The target is ureidoglycolate hydrolase from Salinisphaera.

Target sequence: MNSRAETHVIEAEPLTASAFAPYGDVIETAGHEAVPMNQGWARRYHDLADVDVTDRQGRVQISLAHVQAEESPVALRLLERHPLGSQIFMPLSGHPFLVVVAGGREAPPRDALRAFVGGYGQGVNYHKGIWHHPMIALEADADFLIVDRQGPGANCEEIPIPDGPVEIHRAVRP

Starting binder sequence: MKTEKEKAEEELEKKMAKLLKVLRKMKKEGKTEELKKEKNRLMKEIDKYVKEHPEAVGRAALEYMVALEYYFP

Structure prediction before any mutation:
């Protein structure tokens, strides 16, 4: 007989703009008006994310990250936040990924965690100071375009997963 | 399959997401008369919806209240 804390299980929700709104923006074409460009050879979707990087003389930084795939269920490792800047993650592939957030609380409890599964054509922009897990790639390694802040000031806070272990279970369909 | 409660929660979520977007725009760009009108319209719409669908108020609504306090302390 053991008395160890039980693992908290979260089922990932579909990534939608309305469900994600407390945490940031979903970058996607769905639900947005296209504007013709290049004499109709292209369609442009404007203003998909609120990039916010200028506090304390910050400026935009563009990076790429290669993320190794993980198998569901995924054990969470830590939460991080960036109090001086927003942070875009846009996958360069169509494989599913997990987004795990806990909001803008100073000390988020475990039960504040929400998980979303994103897919082809979707990315996210975390608003400034939003607690999140590092990106989780599913099914295949993935590269992500990152658009975030560089500049003076402390901009990365990390905490262990609060209140014991958490696993994310992927929804059957994103 | 979504229950009636889940459908109501989603509808409230959509309304609150619109309000949050307007509030962020007002903070970033200023309180134009157009933005003030849209804010007031959405607040009335949400109040009415919650009165008609009290079952819609759940975990999602809590997350929006947390976001409001975070963005507009």
């Amino acid at each position: 007989m053991n008395s160890r804390a039980e693992t908290h299980v979260i089922e990932a929700e579909p990534l939608t703009a309305s469900a994600f709104a407390p945490y940031g923006d979903v970058i996607e074409t769905a639900g947005h008006e296209a504007v013709p460009m290049n004499q109709g050879w292209a369609r442009r979707y404007h203003d998909l994310a609120d990039v916010d990087v200028t506090d304390r003389q910050g400026r935009v930084q563009i990076s790429l990250a290669h993320v190794q795939a993980e198998e569901s269920p995924v054990a969470l490792r830590l939460l991080e936040r960036h109090p001086l800047g927003s942070q875009i993650f846009m996958p360069l592939s169509g494989h599913p990924f997990l987004v795990v957030v806990a909001g803008g609380r100073e000390a988020p409890p475990r039960d504040a965690l929400r998980a979303f599964v994103g897919g082809y054509g979707q990315g996210v922009n975390y608003h400034k100071g939003i607690w999140h897990h590092p990106m989780i790639a599913l099914e295949a390694d993935a590269d992500f375009l990152i658009v975030d802040r560089q500049g003076p000031g402390a901009n990365c806070e990390e905490i262990p997963i609060p209140d014991g272990p958490v696993e994310i279970h992927r929804a059957v369909r994103p | 399959m979504k229950t009636e409660k889940e459908k109501a929660e989603e509808e409230l979520e959509k309304k609150m997401a619109k309000l949050l977007k307007v509030l962020r725009k007002m903070k970033k760009e200023g309180k134009t008369e157009e933005l003030k009108k849209e804010k007031n319209r959405l607040m009335k719409e949400i109040d009415k919806y919650v009165k008609e669908h009290p079952e819609a108020v759940g975990r999602a609504a809590l997350e929006y209240m947390v976001a409001l306090e975070y963005y507009f302390p």

All structures and binding outcomes here are computed predictions, untested by experiment.

## Trial 1: L12F and E29N

Binder residues Leu12 and Glu29, both in helix 1, have no lasting contact with the target. With both swapped, predicted binding is greatly improved, and this design becomes the incumbent.

Neither new side chain engages the target. Elsewhere, Glu63 gains contact with target Pro22, Val66 with target Gly103, and Tyr71 hydrogen-bonds to the target's Lys128 backbone. Glu13 loosens from target Ser18 and Ala19, and Arg24 loses its salt bridge to target Asp50. The binder may sit differently, but neither swap can be credited alone.

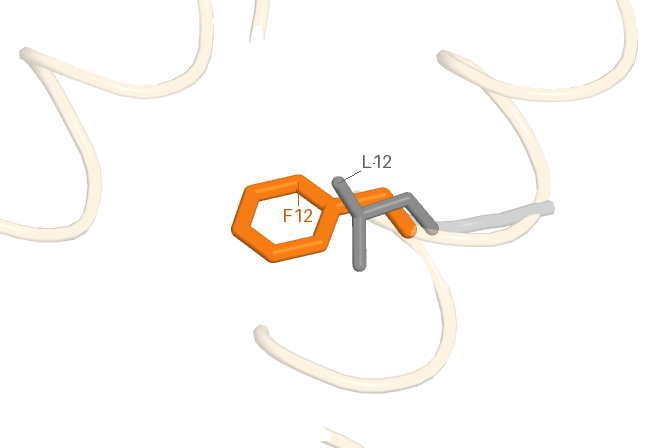
L12F, with no target residue near enough to draw; close-ups show old side chains gray, new ones orange and target residues blue. In every panel, a dashed line is a polar contact in that particular model; a bond that most other predictions lack is treated as absent in the text.

## Trial 2: E13I and Y64A

The incumbent's Glu13 grazes target Ser18 and Ala19. Its Tyr64, in helix 3, hydrogen-bonds to the Ser18 backbone and rests against target Pro22. The double swap scores far below the incumbent.

No reliable placement emerges for the variant. Losing a charge or an aromatic ring could each matter, and this trial cannot separate them.

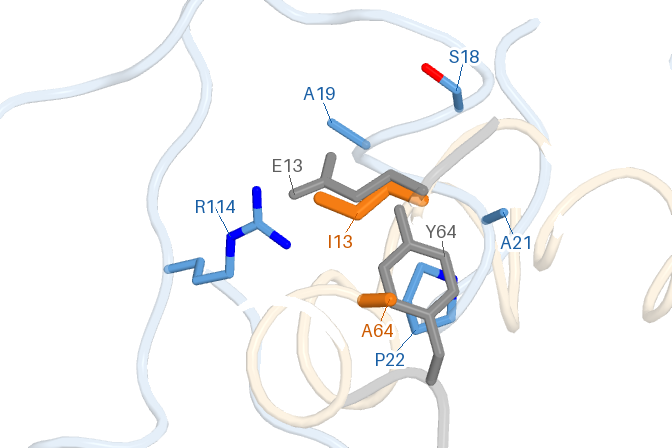
Y64A and E13I laid onto the earlier design's pose, near target Ser18, Pro22 and Arg114.

## Trial 3: L68I

Leu68 lies in the binder's helix 3 and makes no consistent target contact. Computed binding goes up with isoleucine, and the swap is kept.

Ile68 also stays clear of the target, so the contacts do not explain the gain.

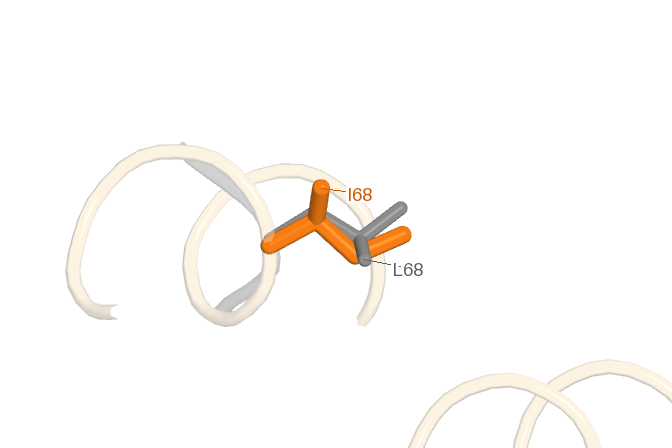
L68I, with no target residue close enough to show.

## Trial 4: Y64F

This swap removes only the hydroxyl of binder Tyr64, which touches target Pro22 and hydrogen-bonds to the Ser18 backbone. The variant is inferior by the score and is dropped.

Phe64 still lies against Pro22 but loses the hydrogen bond. The ring apparently does only part of the job, with the hydroxyl anchoring it to the target's helix.

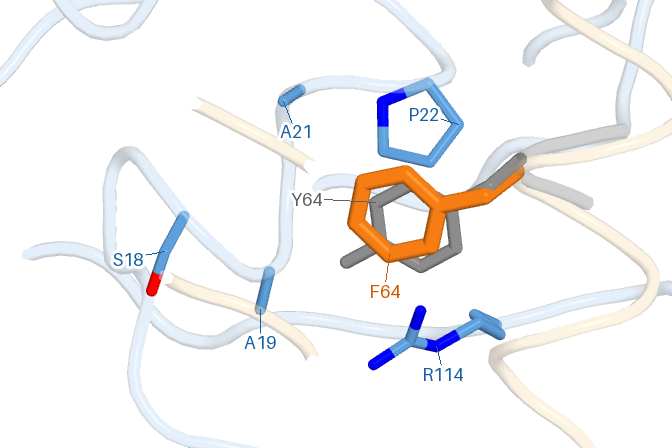
Y64F beside target Ser18, Ala21 and Pro22.

## Trial 5: E13L

In the current incumbent, Glu13 forms a salt bridge with target Arg114. Leucine sharply reduces predicted binding, so the incumbent stays.

Leu13 finds no stable partner. Tyr64 gains contact with target Ala21, but Ala17 leaves target Ser18, and Glu63 and Val66 both leave target Gly103. The lost charge pair probably helps position the whole binder.

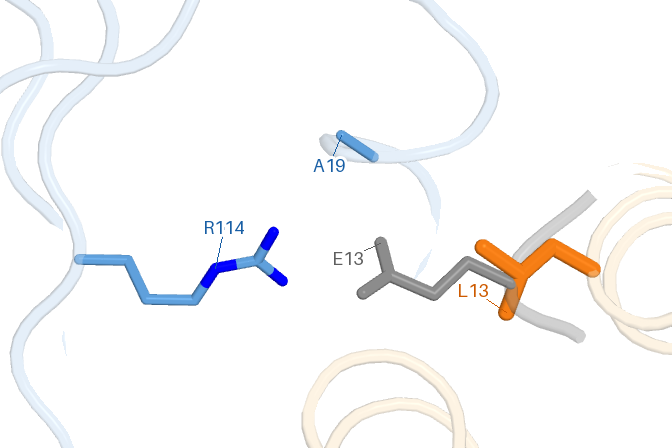
E13L near target Ala19 and Arg114.

## Trial 6: L62D

Binder Leu62, in helix 3, has no regular contact with the target. The aspartate variant scores above the incumbent and replaces it.

Asp62 makes no direct contact either. Its negative charge might suit a surface bearing the target's Arg105 and Arg114, but the contacts offer no explanation.

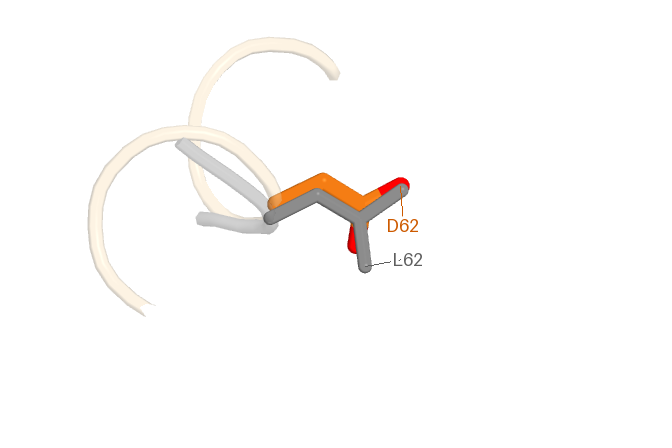
L62D, with no target residue within drawing range.

## Trial 7: E13L

Leucine is tried again, now with Asp62 present and binder Glu13 still paired with target Arg114. Computed binding falls steeply, and the swap is rejected.

Leu13 only brushes target Ser18, and the surrounding contacts shift as in trial 5. The extra acid at position 62 evidently cannot stand in for the salt bridge.

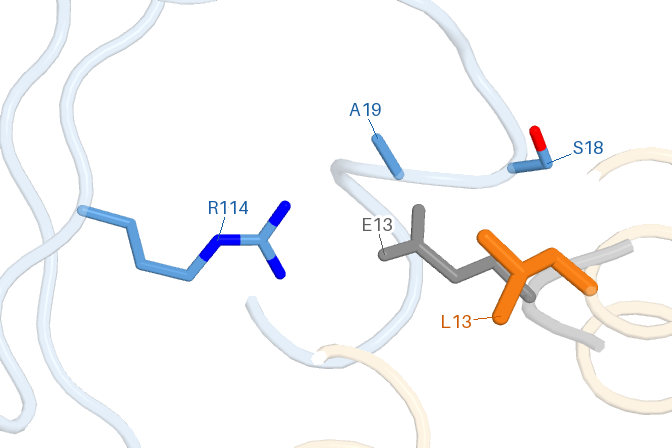
E13L with target Ser18, Ala19 and Arg114.

## Trial 8: E13V

Valine, smaller and branched, replaces the binder glutamate that pairs with target Arg114. The result is far inferior by the score and is set aside.

Val13 does nestle against target Ser18, but the salt bridge is gone, as is Glu63's hydrogen bond to the target's Gly103 backbone. Leucine and valine share a lack of charge, which suggests that nonpolar contact is a poor substitute here.

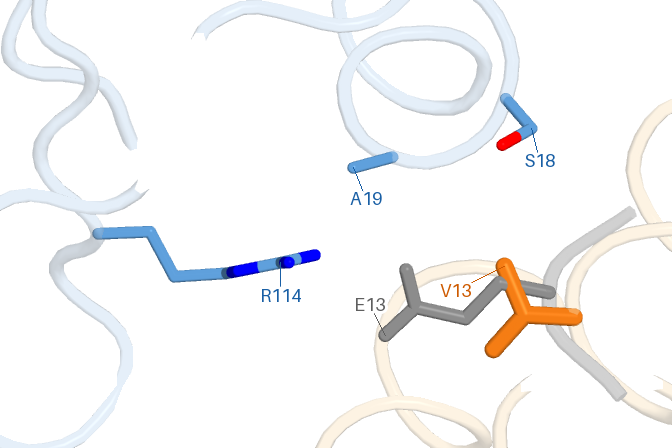
E13V with target Ser18, Ala19 and Arg114.

## Trial 9: E63Q

Binder Glu63, in helix 3, lies against target Pro22 and Tyr23, hydrogen-bonds to Tyr23 and the Gly103 backbone, and forms a salt bridge with Arg105. With glutamine, predicted binding is greatly reduced, and glutamate stays.

Gln63 still touches Pro22, Tyr23 and Gly103, but hydrogen-bonds to the Pro22 and Gly104 backbones instead and loses the salt bridge. Binder Tyr64, Val66 and Tyr70 also lose contacts, and Arg59 comes near the like-charged target Arg114. New salt bridges from Arg24 and Lys28 to target Asp50 and Asp47 do not compensate. Since glutamine is nearly the same size, the carboxylate is probably what matters.

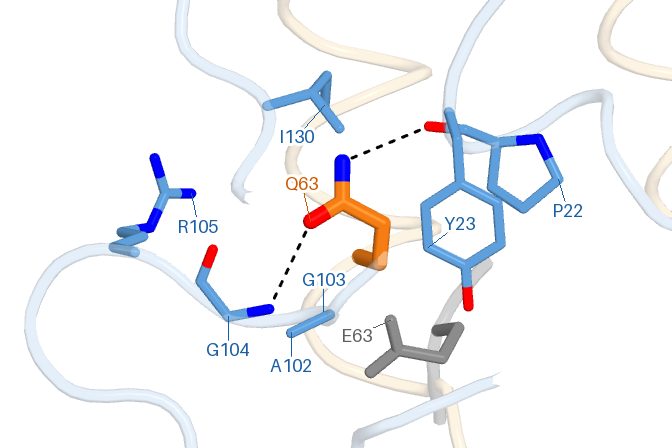
E63Q among target Pro22, Tyr23, Gly103, Gly104 and Arg105.

## Trial 10: R24L

Arg24, in the binder's helix 1, leans against target His127. The leucine variant scores below the incumbent and is not kept.

Leu24 scarcely reaches His127. Binder Tyr70 and Tyr71 rearrange their contacts, while Glu63 and Val66 let go of target Gly103. Arginine's length may help seat this edge of the interface.

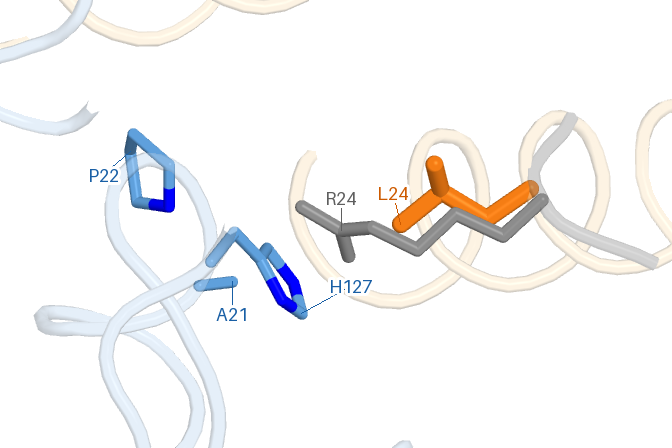
R24L near target Ala21, Pro22 and His127.

## Trial 11: Y71I

Near the end of helix 3, binder Tyr71 touches target Lys128 and Ile130 and hydrogen-bonds to the Lys128 backbone. Predicted binding is essentially unchanged with isoleucine, and the incumbent stands.

Ile71 has no persistent target contact. Binder Tyr70 also leaves target Gly129, while Leu20 gains target Pro22. Either that gain offsets the losses or Tyr71 contributes little: a visible contact need not be an important one.

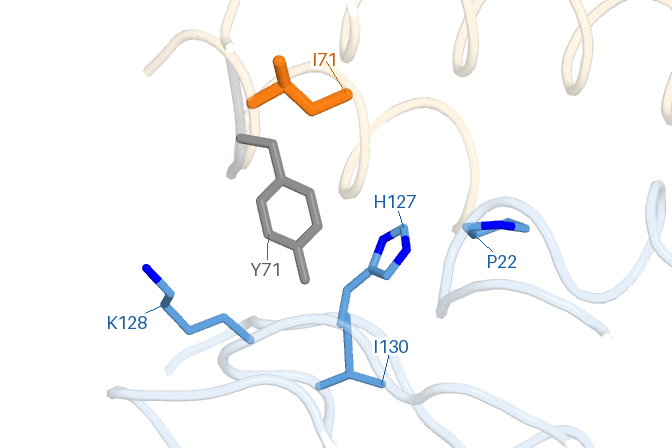
Y71I near target His127, Lys128 and Ile130.

## Trial 12: E63L

Leucine replaces binder Glu63, the link to target Pro22, Tyr23, Gly103 and Arg105. Computed binding goes down by a wide margin, and the variant is discarded.

The prediction no longer settles on a trustworthy binding arrangement. Leucine's side chain can form neither hydrogen bonds nor a salt bridge, so it probably leaves this polar site unsatisfied.

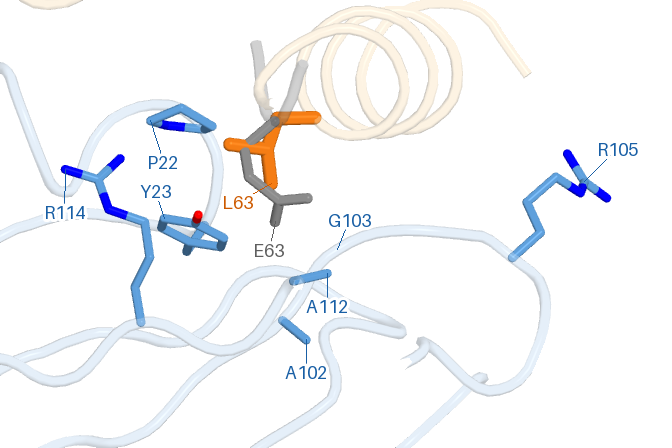
E63L among target Pro22, Tyr23, Gly103 and Arg105.

## Trial 13: L20K

Binder Leu20, in helix 1, sits against target Ala21. Lysine scores far below it, so leucine remains.

This variant cannot be placed on the target with confidence. Alanine offers only a methyl group, and pressing a charge against that nonpolar patch is likely costly.

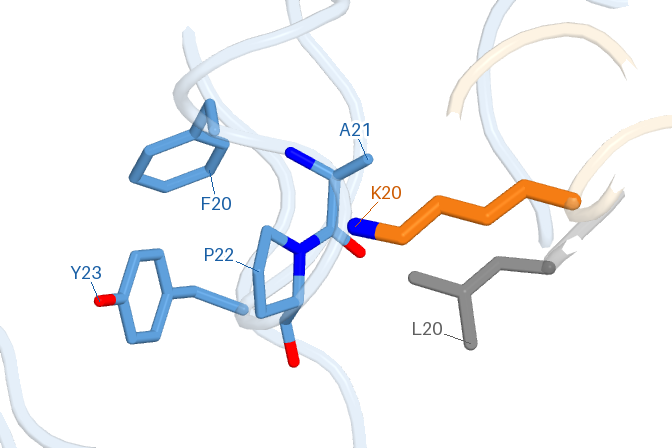
L20K laid onto the earlier design's pose, beside target Phe20, Ala21, Pro22 and Tyr23.

## Trial 14: A60D

Ala60, in the binder's helix 3, touches target Arg114. The aspartate variant scores about level with the incumbent and is not carried forward.

Asp60 keeps that contact and adds a salt bridge to Arg114, but it also approaches the target's own Glu13. Attraction and repulsion may roughly cancel.

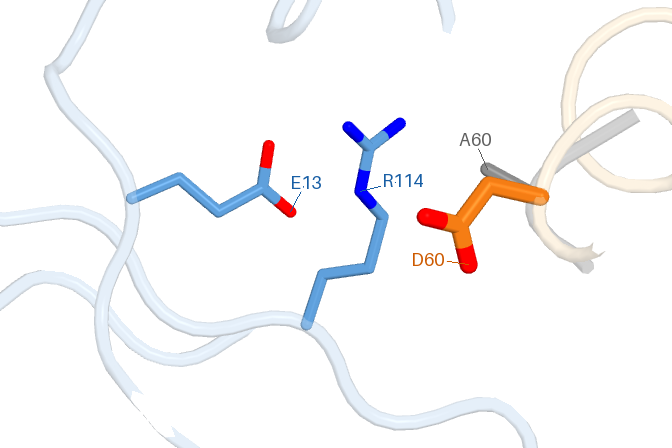
A60D near target Glu13 and Arg114.

## Trial 15: L20V and V66E

Binder Leu20 touches target Ala21, while Val66, in helix 3, touches target Gly103 and Arg105. Together the swaps greatly reduce predicted binding, and neither is kept.

Val20 makes only marginal contact with Ala21. Glu66 retains valine's contacts and adds a salt bridge and a backbone hydrogen bond with Arg105, while Tyr71 gains target His127. Weaker packing at position 20 is a plausible cause, but the pairing leaves each swap's effect unknown.

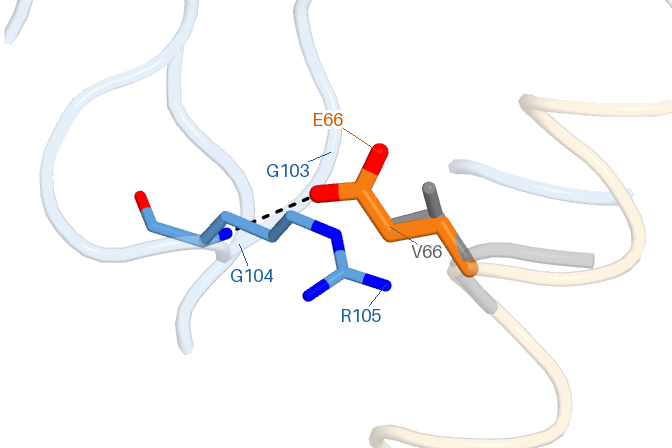
V66E beside target Gly103, Gly104 and Arg105.

## Trial 16: E63D

Aspartate shortens binder Glu63, which spans target Pro22, Tyr23, Gly103 and Arg105, while keeping its charge. Computed binding goes down, though less than with glutamine or leucine, and the incumbent stays.

Asp63 holds Pro22 and Tyr23, including the Tyr23 hydrogen bond, but misses Gly103 and Arg105. Binder Val66 and Tyr70 also lose contact with target glycines. The site appears to need both charge and reach.

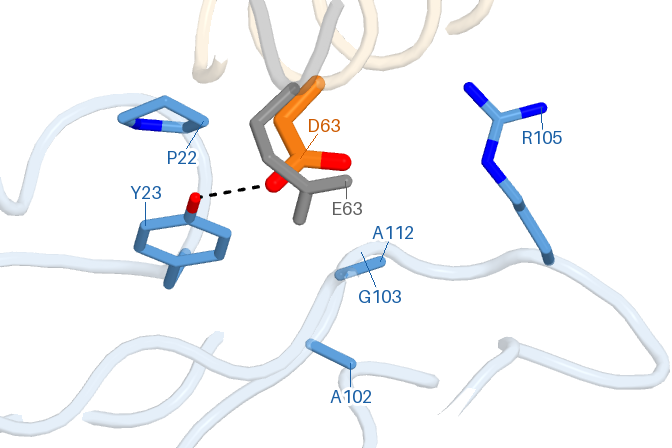
E63D among target Pro22, Tyr23, Gly103 and Arg105.

## What the target wants

The best design comes from trial 6 and carries L12F, E29N, L68I and L62D. It scores far above the start, with a confidently predicted interface.

Final binder sequence: MKTEKEKAEEEFEKKMAKLLKVLRKMKKNGKTEELKKEKNRLMKEIDKYVKEHPEAVGRAADEYMVAIEYYFP

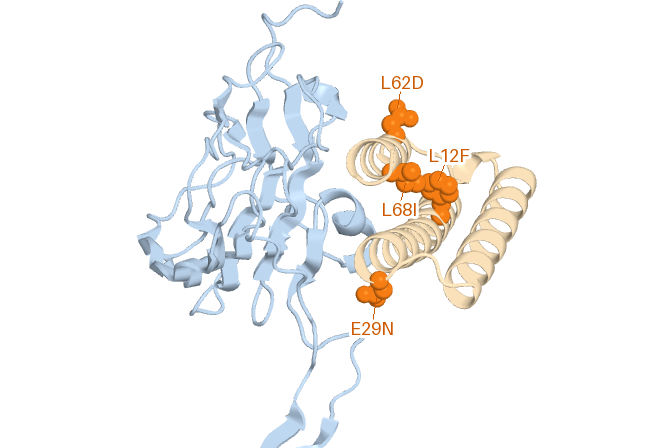
The final complex, with the target pale blue, the binder pale orange and side chains changed from the start as orange spheres.

All the retained swaps lie outside direct contact, so their predicted benefit is presumably indirect, and such positions are worth exploring.

At the interface, the predictions favor glutamate at binder position 13, facing target Arg114, and at 63, reaching target Tyr23, Gly103 and Arg105. They favor leucine at 20 against target Ala21, tyrosine at 64 with its ring on target Pro22 and its hydroxyl at the Ser18 backbone, and a long arginine at 24 beside target His127. Binder positions 60 and 71 tolerate the swaps tried, without gain.

The predictions argue against removing either key glutamate's charge, shortening Glu63 or Arg24, stripping Tyr64's hydroxyl, or putting lysine at 20. An added salt bridge does not by itself promise better computed binding, particularly when a like charge lies nearby.